Target, a SAM domain-containing protein from Desmophyllum pertusum: MEGSSRQITEWTVDDVSKIIREQYNDEVATKFEEQRIDGKALKHLAKDGNETQFASCGLTTVGDQMRLKEIASEIPLVIGRHRKKPTKAEIKSLTDLNQRIYKAKRKAVTNAALEQWPGNDLPVFKNDKAATEELETLVSTLEETCSFEPAGFNKEGIKQHVLDVLNERRRRIRKGHDYTQVSSFIFTNSVIKTHTQGIYIKY

Starting binder, a nanobody: QVQLVESGGGLVQAEGSLRLSCLVSGDTSRILNMGWYRQAPGKQREFVARIHSSGRTEYADSVRGRFTISKDNSKKTLYLQMGSLQPEDTAVYYCRLFKFDIYWGQGTQVTVSS

Here is the predicted structure of the unmutated complex.
């Protein structure tokens, strides 16, 4: 219940206006308010809007109109940018390109965590200043490329995903998996070394 | 981007010492760790030593106590001080840098004669 994000179709005029003000300007946002564009209307306008409807909302150029289509596909992530991770519904509402971008960013965070701590001796962080500094450096580095724009994580989400990856690794170690001598050839080739293109974001 | 250039390899007698250097050029902000790997003929590339952004170091069991990894941030240089060298240490030594991507140097040959 409390973990569910709201669907775009549940957004109020005020919800939409806030996003439009951030993505365009106050004049456009005021026109969206005057036209009473709620989430349902926004989705419809982005998909099937005509020139009269766009003009009434202050979107008079093709560029502004195309940007609206991208905004509508990304609105759950923009509204949820204070959340740690986007919901499944928010991800599903993205374009195919942005879903690929999100998945690539998520995989990049996973791979970086496992590269930072590759063996069985995983950090606990409590009372470990060096490990905490390493975590903050990793999160800051990943924030530059794995943030929400256009789809991704906020800083706290990156940190939480790193911690989740390490907890899963700890669970596997307790079940008997051994990472002491992961082959550097296989690990390096399959995770980070070979496919910066696999995490490269094409816009 | 980042480029890595190793130097300091060569021929040395057993029980001798050698110091490898790795010069880092380009954007050196937010380096997560740096390290040395080696590859002997017919073998897979193996981990030797790593230094983290925190200064914490790690060593392969085969070199612990004999090798020391260090860095000089002002010179943008990673070092590997190798002591008590044995013929089994003969390999091409590679500098490795982990930032967002992984970067490798071209390698420097170390040959330890008996």
């Amino acid at each position: 219940m409390e973990g569910s994000s709201r669907q775009i179709t549940e957004w109020t005029v005020d919800d939409v206006s806030k996003i439009i003000r951030e993505q365009y300007n106050d004049e456009v946002a005021t026109k969206f308010e005057e036209q009473r564009i709620d989430g349902k209307a926004l989705k419809h306008l982005a998909k099937d809007g005509n020139e009269t409807q766009f003009a009434s909302c202050g979107l008079t150029t093709v560029g502004d109109q195309m940007r609206l289509k991208e905004i509508a596909s990304e609105i759950p992530l923009v509204i949820g940018r204070h959340r740690k991770k986007p919901t499944k519904a928010e991800i599903k509402s993205l374009t195919d390109l942005n879903q690929r971008i999100y998945k690539a960013k998520r995989k990049a965070v996973t791979n970086a965590a496992l590269e930072q701590w590759p063996g069985n001796d995983l950090p606990v962080f409590k009372n470990d200043k060096a490990a905490t500094e390493e975590l903050e450096t990793l999160v800051s580095t990943l924030e530059e490329t794995c943030s929400f724009e256009p789809a991704g994580f906020n800083k706290e989400g990156i940190k939480q995903h790193v911690l989740d990856v390490l907890n899963e690794r700890r669970r596997r170690i307790r079940k008997g998996h051994d990472y002491t001598q992961v082959s550097s050839f296989i690990f390096t080739n399959s995770v980070i070394k070979t496919h910066t293109q696999g995490i490269y974001i094409k816009y | 981007q980042v480029q890595l250039v190793e130097s300091g390899g060569g021929l040395v007698q057993a029980e001798g010492s050698l110091r490898l250097s790795c010069l880092v050029s380009g954007d050196t902000s937010r380096i997560l760790n740096m390290g040395w790997y080696r590859q002997a003929p017919g073998k897979q590339r193996e981990f030797v030593a790593r230094i983290h952004s925190s200064g914490r170091t790690e060593y392969a069991d085969s070199v612990r106590g004999r090798f020391t990894i260090s860095k000089d941030n002002s010179k943008k240089t990673l070092y590997l001080q190798m002591g008590s060298l044995q013929p089994e240490d003969t390999a091409v030594y590679y500098c490795r840098l982990f930032k967002f991507d992984i970067y490798w140097g071209q390698g420097t040959q170390v040959t330890v004669s008996s």

The site centres on helical stretches of the target around Glu115 and from Ala130 to Glu144, with Trp117 and Pro118 in the loop between them. It mixes acidic side chains with nonpolar patches, and all three binder CDR loops reach it. Numbering runs sequentially along each chain and follows no antibody scheme.

All structures and changes in binding here are computed, not measured. Each variant makes one swap in the incumbent, the best binder so far.

## Ser54Gly

Ser54 in CDR2 rests against target Ala130 and hydrogen bonds to Glu134. Does Ser54Gly disrupt association with the target?

Result: Yes, predicted association is severely disrupted. No reliable pose emerges; losing the hydroxyl or loosening the loop may be responsible.

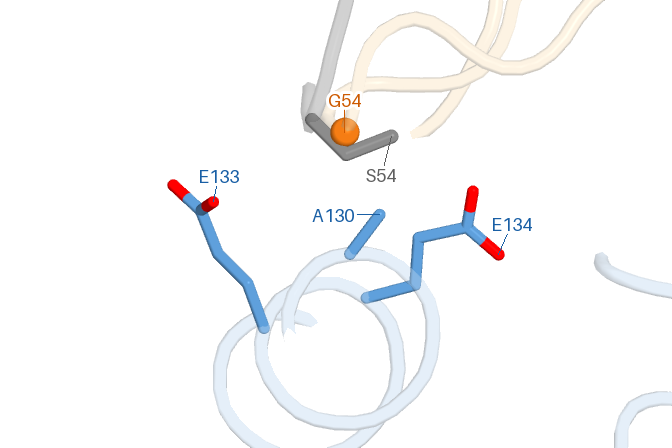
Ser54Gly beside target Ala130, Glu133 and Glu134, with the old side chain gray, the new orange and target residues blue. Here and below, any dashes link polar atoms that lie close in one sampled model; the discussion ignores those that don't recur across predictions.

## Arg56Asn

Arg56 in CDR2 forms a salt bridge with target Glu134. Does Arg56Asn improve recognition?

Result: No, predicted recognition worsens. Asparagine hydrogen bonds to Glu134, while binder Phe100 loses touch with target Ala108. A neutral partner probably serves this carboxylate less well than a positive one.

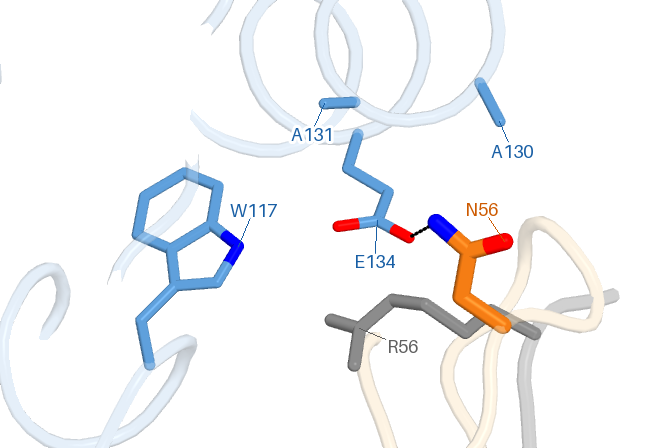
Arg56Asn with target Trp117, Ala130 and Glu134.

## Arg30Leu

Arg30 in CDR1 lies against target Glu144 and pairs with its charge. Does Arg30Leu make a better or a worse binder?

Result: A worse binder, by prediction. Its pose is too uncertain to show whether the missing salt bridge or the leucine itself is the cause.

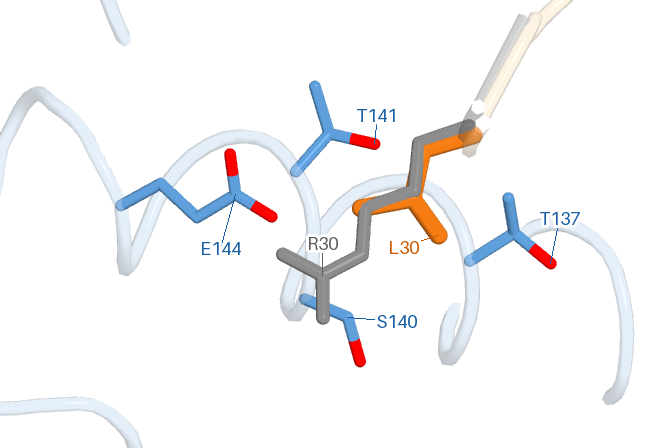
Arg30Leu near target Thr141 and Glu144.

## Ser54His

Ser54His puts a ring in place of the serine that meets target Ala130 and Glu134. What is the effect on affinity?

Result: Predicted affinity decreases sharply. There is no dependable pose to inspect, but the rigid ring may be unable to reproduce serine's hydrogen bond.

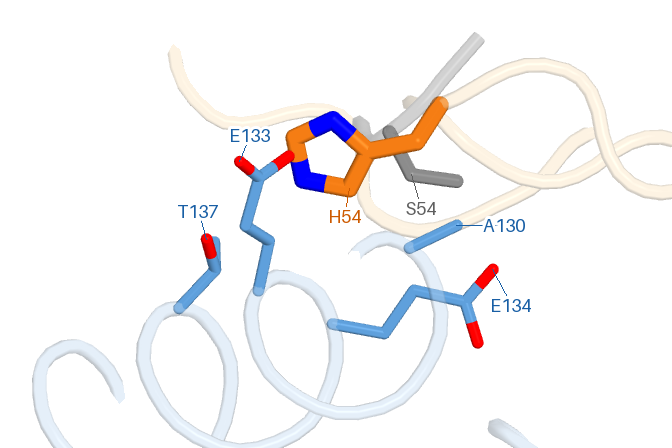
Ser54His among target Ala130, Glu133, Glu134 and Thr137.

## Phe100Pro

Phe100 in CDR3 nestles against target Ala108, Leu142, Thr145 and Cys146. Does the Phe100Pro variant retain less affinity than the incumbent?

Result: No, it is predicted to hold more, and it becomes the incumbent. Proline touches target Thr141, Leu142 and His195. Its ring restricts the backbone, which may steady CDR3 while preserving nonpolar contact.

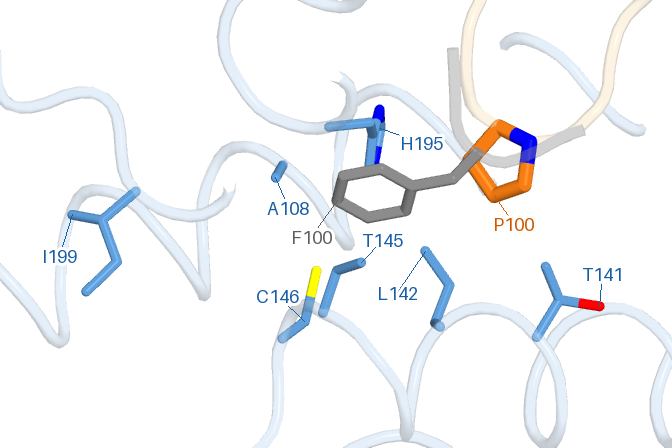
Phe100Pro with target Ala108, Thr141, Leu142 and His195.

## Arg50Lys

Arg50 in CDR2 leans on target Pro118. Imagine the incumbent with only Arg50Lys changed: how does its affinity compare?

Result: Computed affinity is roughly unchanged, and the swap is not kept. Lysine only grazes target Glu115 and Pro118, suggesting that arginine offers little net advantage here.

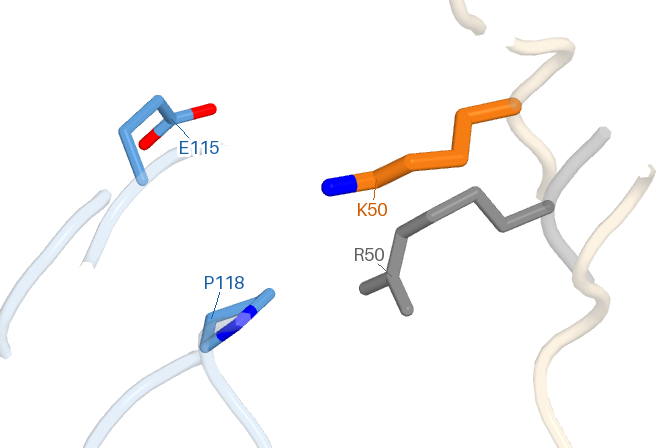
Arg50Lys beside target Glu115 and Pro118.

## Ser53Pro

Ser53 in CDR2 just brushes target Glu134 and Thr137. Does Ser53Pro disrupt association?

Result: Yes, modelled association is badly disrupted, with no trustworthy pose. Since serine makes so little contact, the likelier cause is that proline distorts the CDR2 backbone.

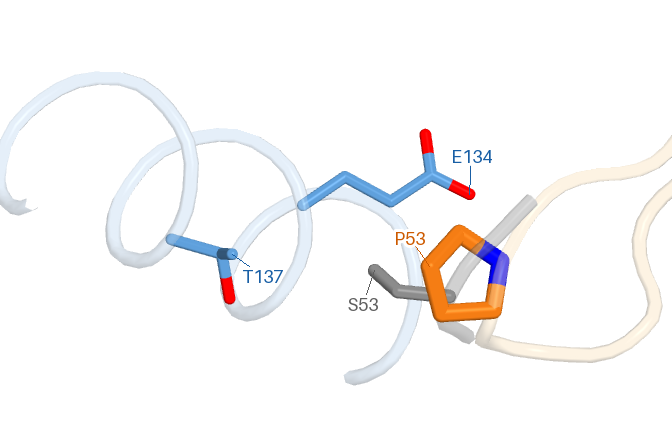
Ser53Pro near target Glu134 and Thr137.

## Ser54Arg

Binder Ser54 still touches target Ala130 and hydrogen bonds to Glu134. Does Ser54Arg confer improved recognition?

Result: No; predicted recognition is about the same, and serine stays. In a shifted pose, arginine lies along target Glu134, forms a salt bridge with Glu133 and hydrogen bonds to Thr137. These gains may offset losses, including the hydrogen bond from binder His52 to target Gln116.

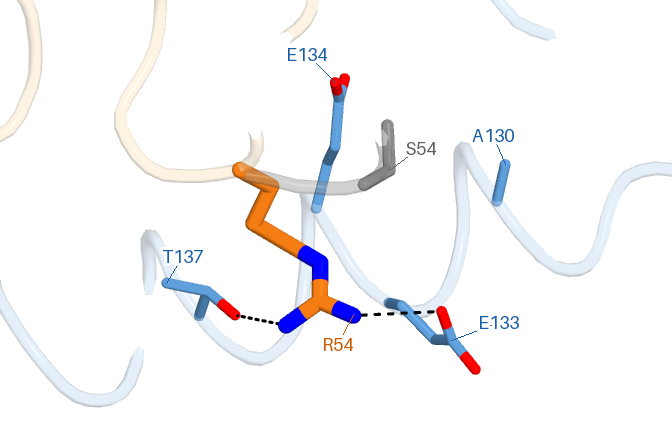
Ser54Arg with target Glu133, Glu134 and Thr137.

## Pro100Tyr

Binder Pro100 contacts target Thr141, Leu142 and His195. Does Pro100Tyr give a better or a worse binder?

Result: A worse binder is predicted. Tyrosine reaches target Leu142, Thr145, Cys146 and Ile199, largely the surface phenylalanine covers in the starting design. Both aromatics trail proline, so loop shape may matter more than bulk.

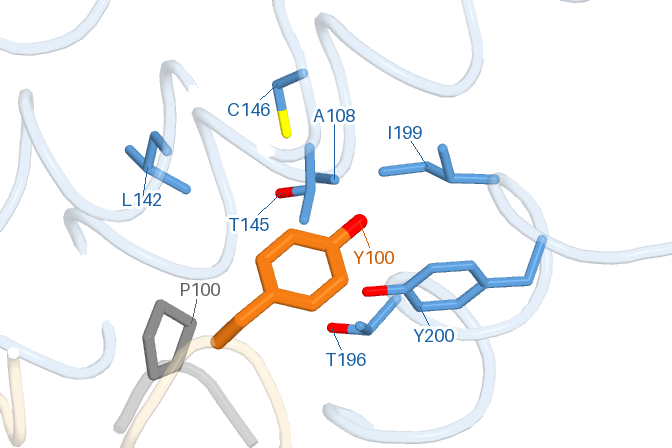
Pro100Tyr among target Leu142, Thr145, Cys146 and Ile199.

## Arg96Ser

Arg96 in CDR3 makes a salt bridge with target Glu115. How does Arg96Ser affect affinity?

Result: Computed affinity decreases. Serine finds no lasting contact, the pose shifts, and binder Phe98 leaves target Gln116. The salt bridge probably helps position CDR3.

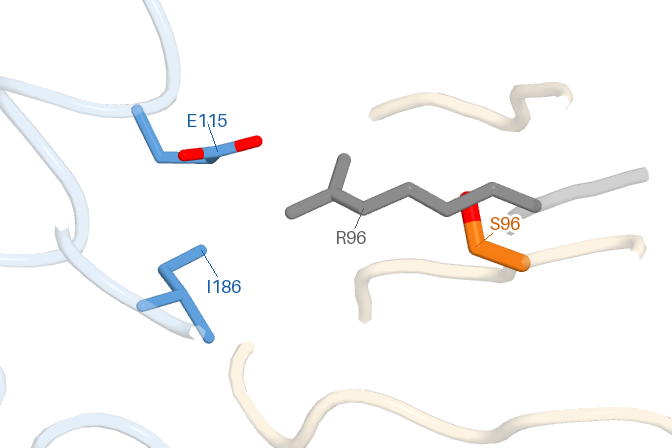
Arg96Ser near target Glu115 and Ile186.

## His52Phe

His52 in CDR2 hydrogen bonds to target Gln116 and rests on Glu134. Does the His52Phe variant retain less affinity than the incumbent?

Result: No, its predicted affinity is higher, and it takes over as incumbent. Phenylalanine fits against target Gln116, Trp117 and Glu134. Binder Asn33 now hydrogen bonds to target Gln116, and binder Ile102 meets target Glu115. The nonpolar ring plausibly suits the tryptophan while Asn33 takes up the polar role.

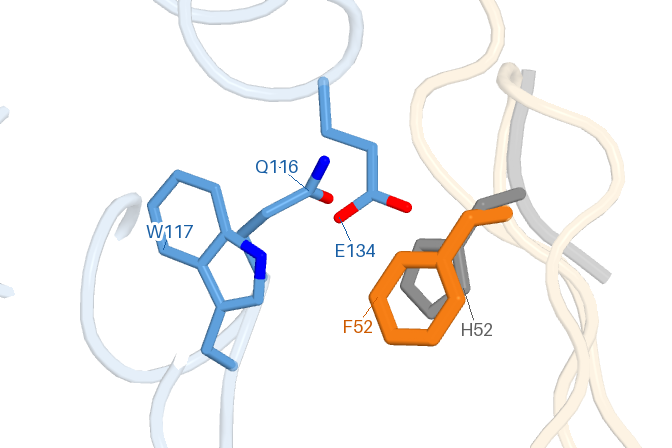
His52Phe with target Gln116, Trp117 and Glu134.

## Ser53Asn

Binder Ser53 has only glancing contact with target Glu134 and Thr137. How does a variant differing only by Ser53Asn compare in affinity?

Result: Expected affinity is comparable, so the incumbent stands. Asparagine adds a hydrogen bond to target Thr137, which may merely replace bonds to water.

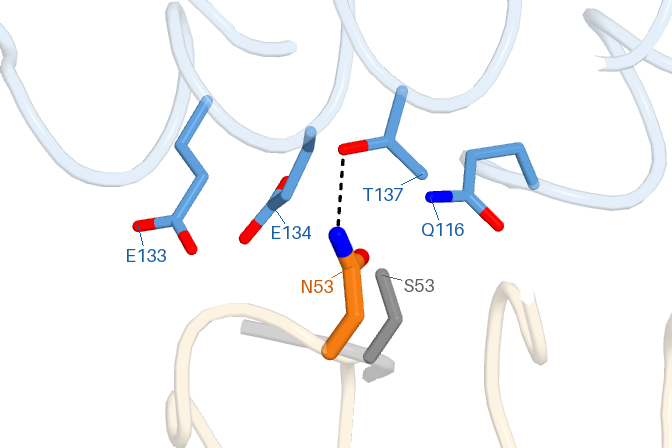
Ser53Asn beside target Glu134 and Thr137.

## Asn33Asp

Asn33 in CDR1 hydrogen bonds to target Gln116. Does Asn33Asp disrupt association?

Result: Yes, predicted association suffers greatly. Aspartate holds no stable contact, and binder Phe52, Phe98 and Ile102 lose target Trp117, Gln116 and Glu115 respectively. Replacing a hydrogen bond donor with a negative charge near Glu115 probably unsettles the whole patch.

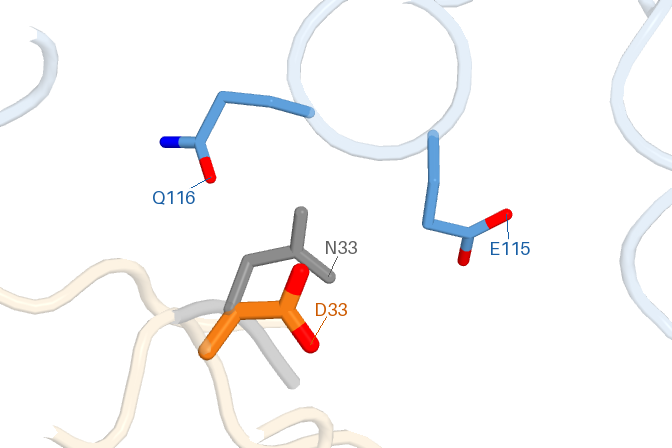
Asn33Asp near target Glu115 and Gln116.

## Ile102Arg

Ile102 in CDR3 sits against target Glu115. Does Ile102Arg improve recognition?

Result: No, modelled recognition is far worse. Arginine forms a salt bridge with target Glu115 and touches Ser190, so the contacts do not explain the drop. One possibility is the cost of burying another positive charge where binder Arg96 already pairs with that glutamate.

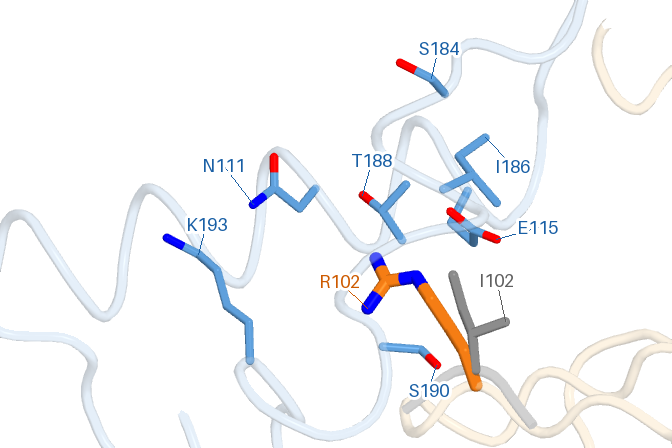
Ile102Arg with target Glu115, Ser190 and Lys193.

## Arg50Val

Binder Arg50 still rests on target Pro118. Does Arg50Val produce a better or a worse binder?

Result: A better binder, by prediction, and the new incumbent. Valine keeps the Pro118 contact as the pose shifts. Binder Asn33 gains a hydrogen bond to the backbone of target Glu115, while framework Tyr37 and the backbone of Arg45 engage target Val182. A compact nonpolar side chain may let this face settle more snugly.

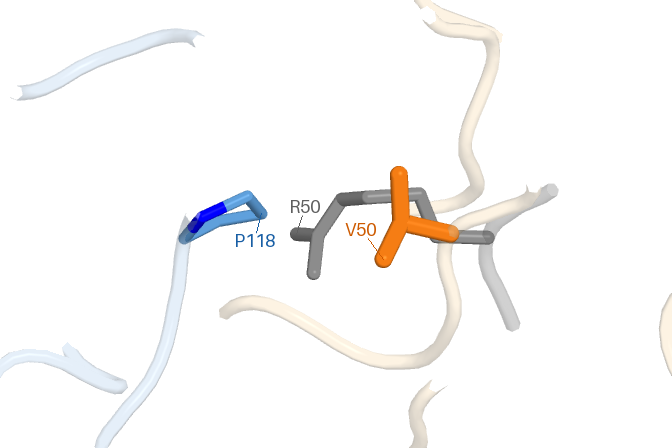
Arg50Val beside target Pro118.

## Arg30Asp

Binder Arg30 keeps its salt bridge with target Glu144. What does the charge reversal Arg30Asp do to affinity?

Result: It has no discernible effect on predicted affinity, and arginine stays. Aspartate makes no persistent contact, so the bridge appears dispensable in this incumbent. The earlier setback with leucine may reflect its hydrophobicity or the different binder background.

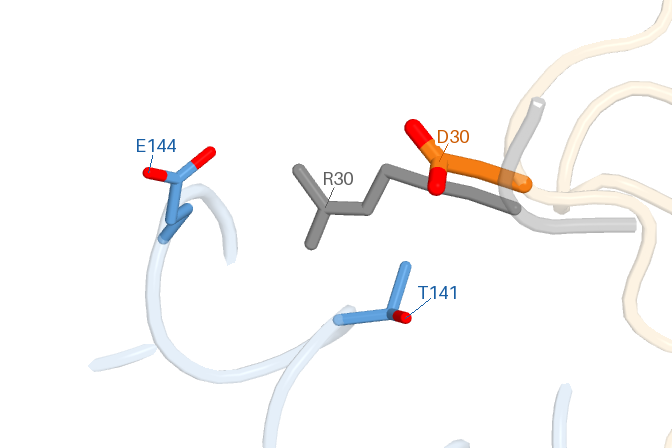
Arg30Asp near target Thr141 and Glu144.

## Arg56Ile

Binder Arg56 remains paired with target Glu134. Does the Arg56Ile variant retain less affinity than the incumbent?

Result: Yes, it is predicted to retain far less. Isoleucine touches target Ala130, the pose moves, and binder Ser54 loses its own contact with that alanine. Together with Arg56Asn, this suggests that the charge pairing matters.

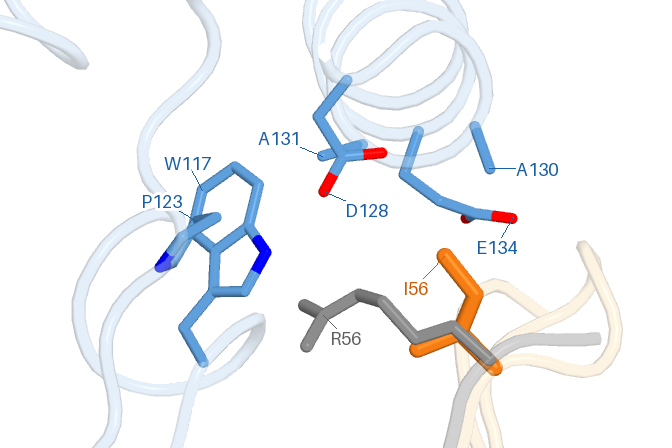
Arg56Ile with target Trp117, Ala130 and Glu134.

## Leu32Ile

Leu32 in CDR1 lies against target Thr137 and Leu138. If Leu32Ile is the only difference from the incumbent, how does affinity compare?

Result: Computed affinity is much lower, and leucine stays. Isoleucine meets target Thr141 instead, and binder Asn33 loses its bond to the backbone of target Glu115. Branching closer to the main chain probably spoils the fit and disturbs the neighbouring residue.

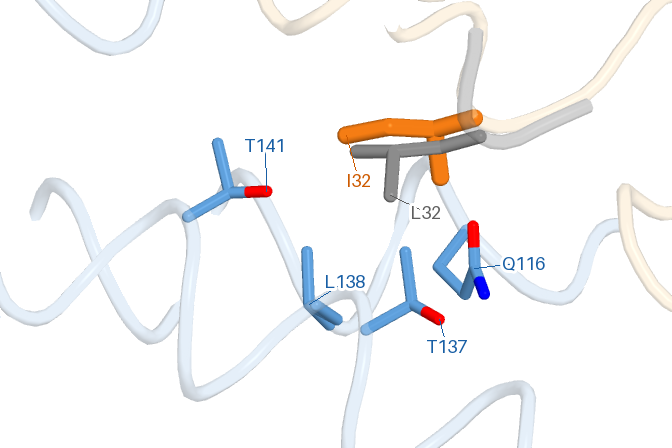
Leu32Ile among target Thr137, Leu138 and Thr141.

## The resulting design

The best design carries Arg50Val/His52Phe/Phe100Pro. It is predicted to bind far better than the start, with a confidently modelled interface.

Final sequence: QVQLVESGGGLVQAEGSLRLSCLVSGDTSRILNMGWYRQAPGKQREFVAVIFSSGRTEYADSVRGRFTISKDNSKKTLYLQMGSLQPEDTAVYYCRLFKPDIYWGQGTQVTVSS

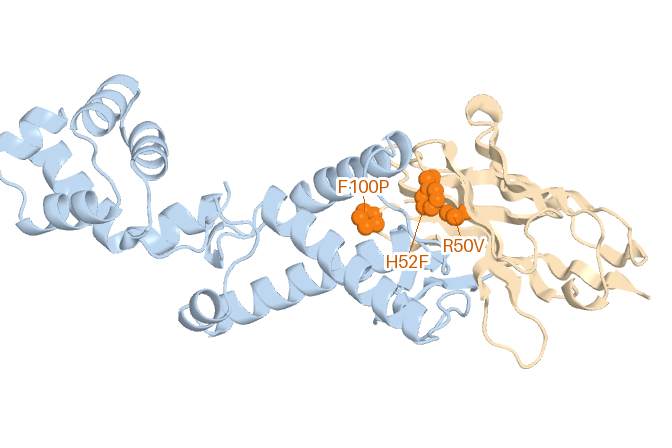
The whole final complex, with the target pale blue, the binder pale orange and the Arg50Val/His52Phe/Phe100Pro side chains as orange spheres.

## What does this target want from a binder?

The predictions favor arginines at binder positions 56 and 96, paired with target Glu134 and Glu115, and a neutral hydrogen bond donor, Asn33, facing target Glu115 and Gln116. Around these they favor nonpolar side chains of particular shapes: Leu32 on target Thr137 and Leu138, Val50 on Pro118, Phe52 against Trp117, and Pro100 by Thr141. Binder position 54 does best with serine or arginine, both of which make polar bonds to the target helix.

The swaps to avoid are glycine or histidine at 54, proline at 53, aspartate at 33, isoleucine at 32, leucine at 30, aromatics at 100, and loss of the arginine at 56 or 96. An added polar contact is no guarantee: asparagine at 53 leaves predicted affinity level, and arginine in place of Ile102 lowers it greatly despite a new salt bridge.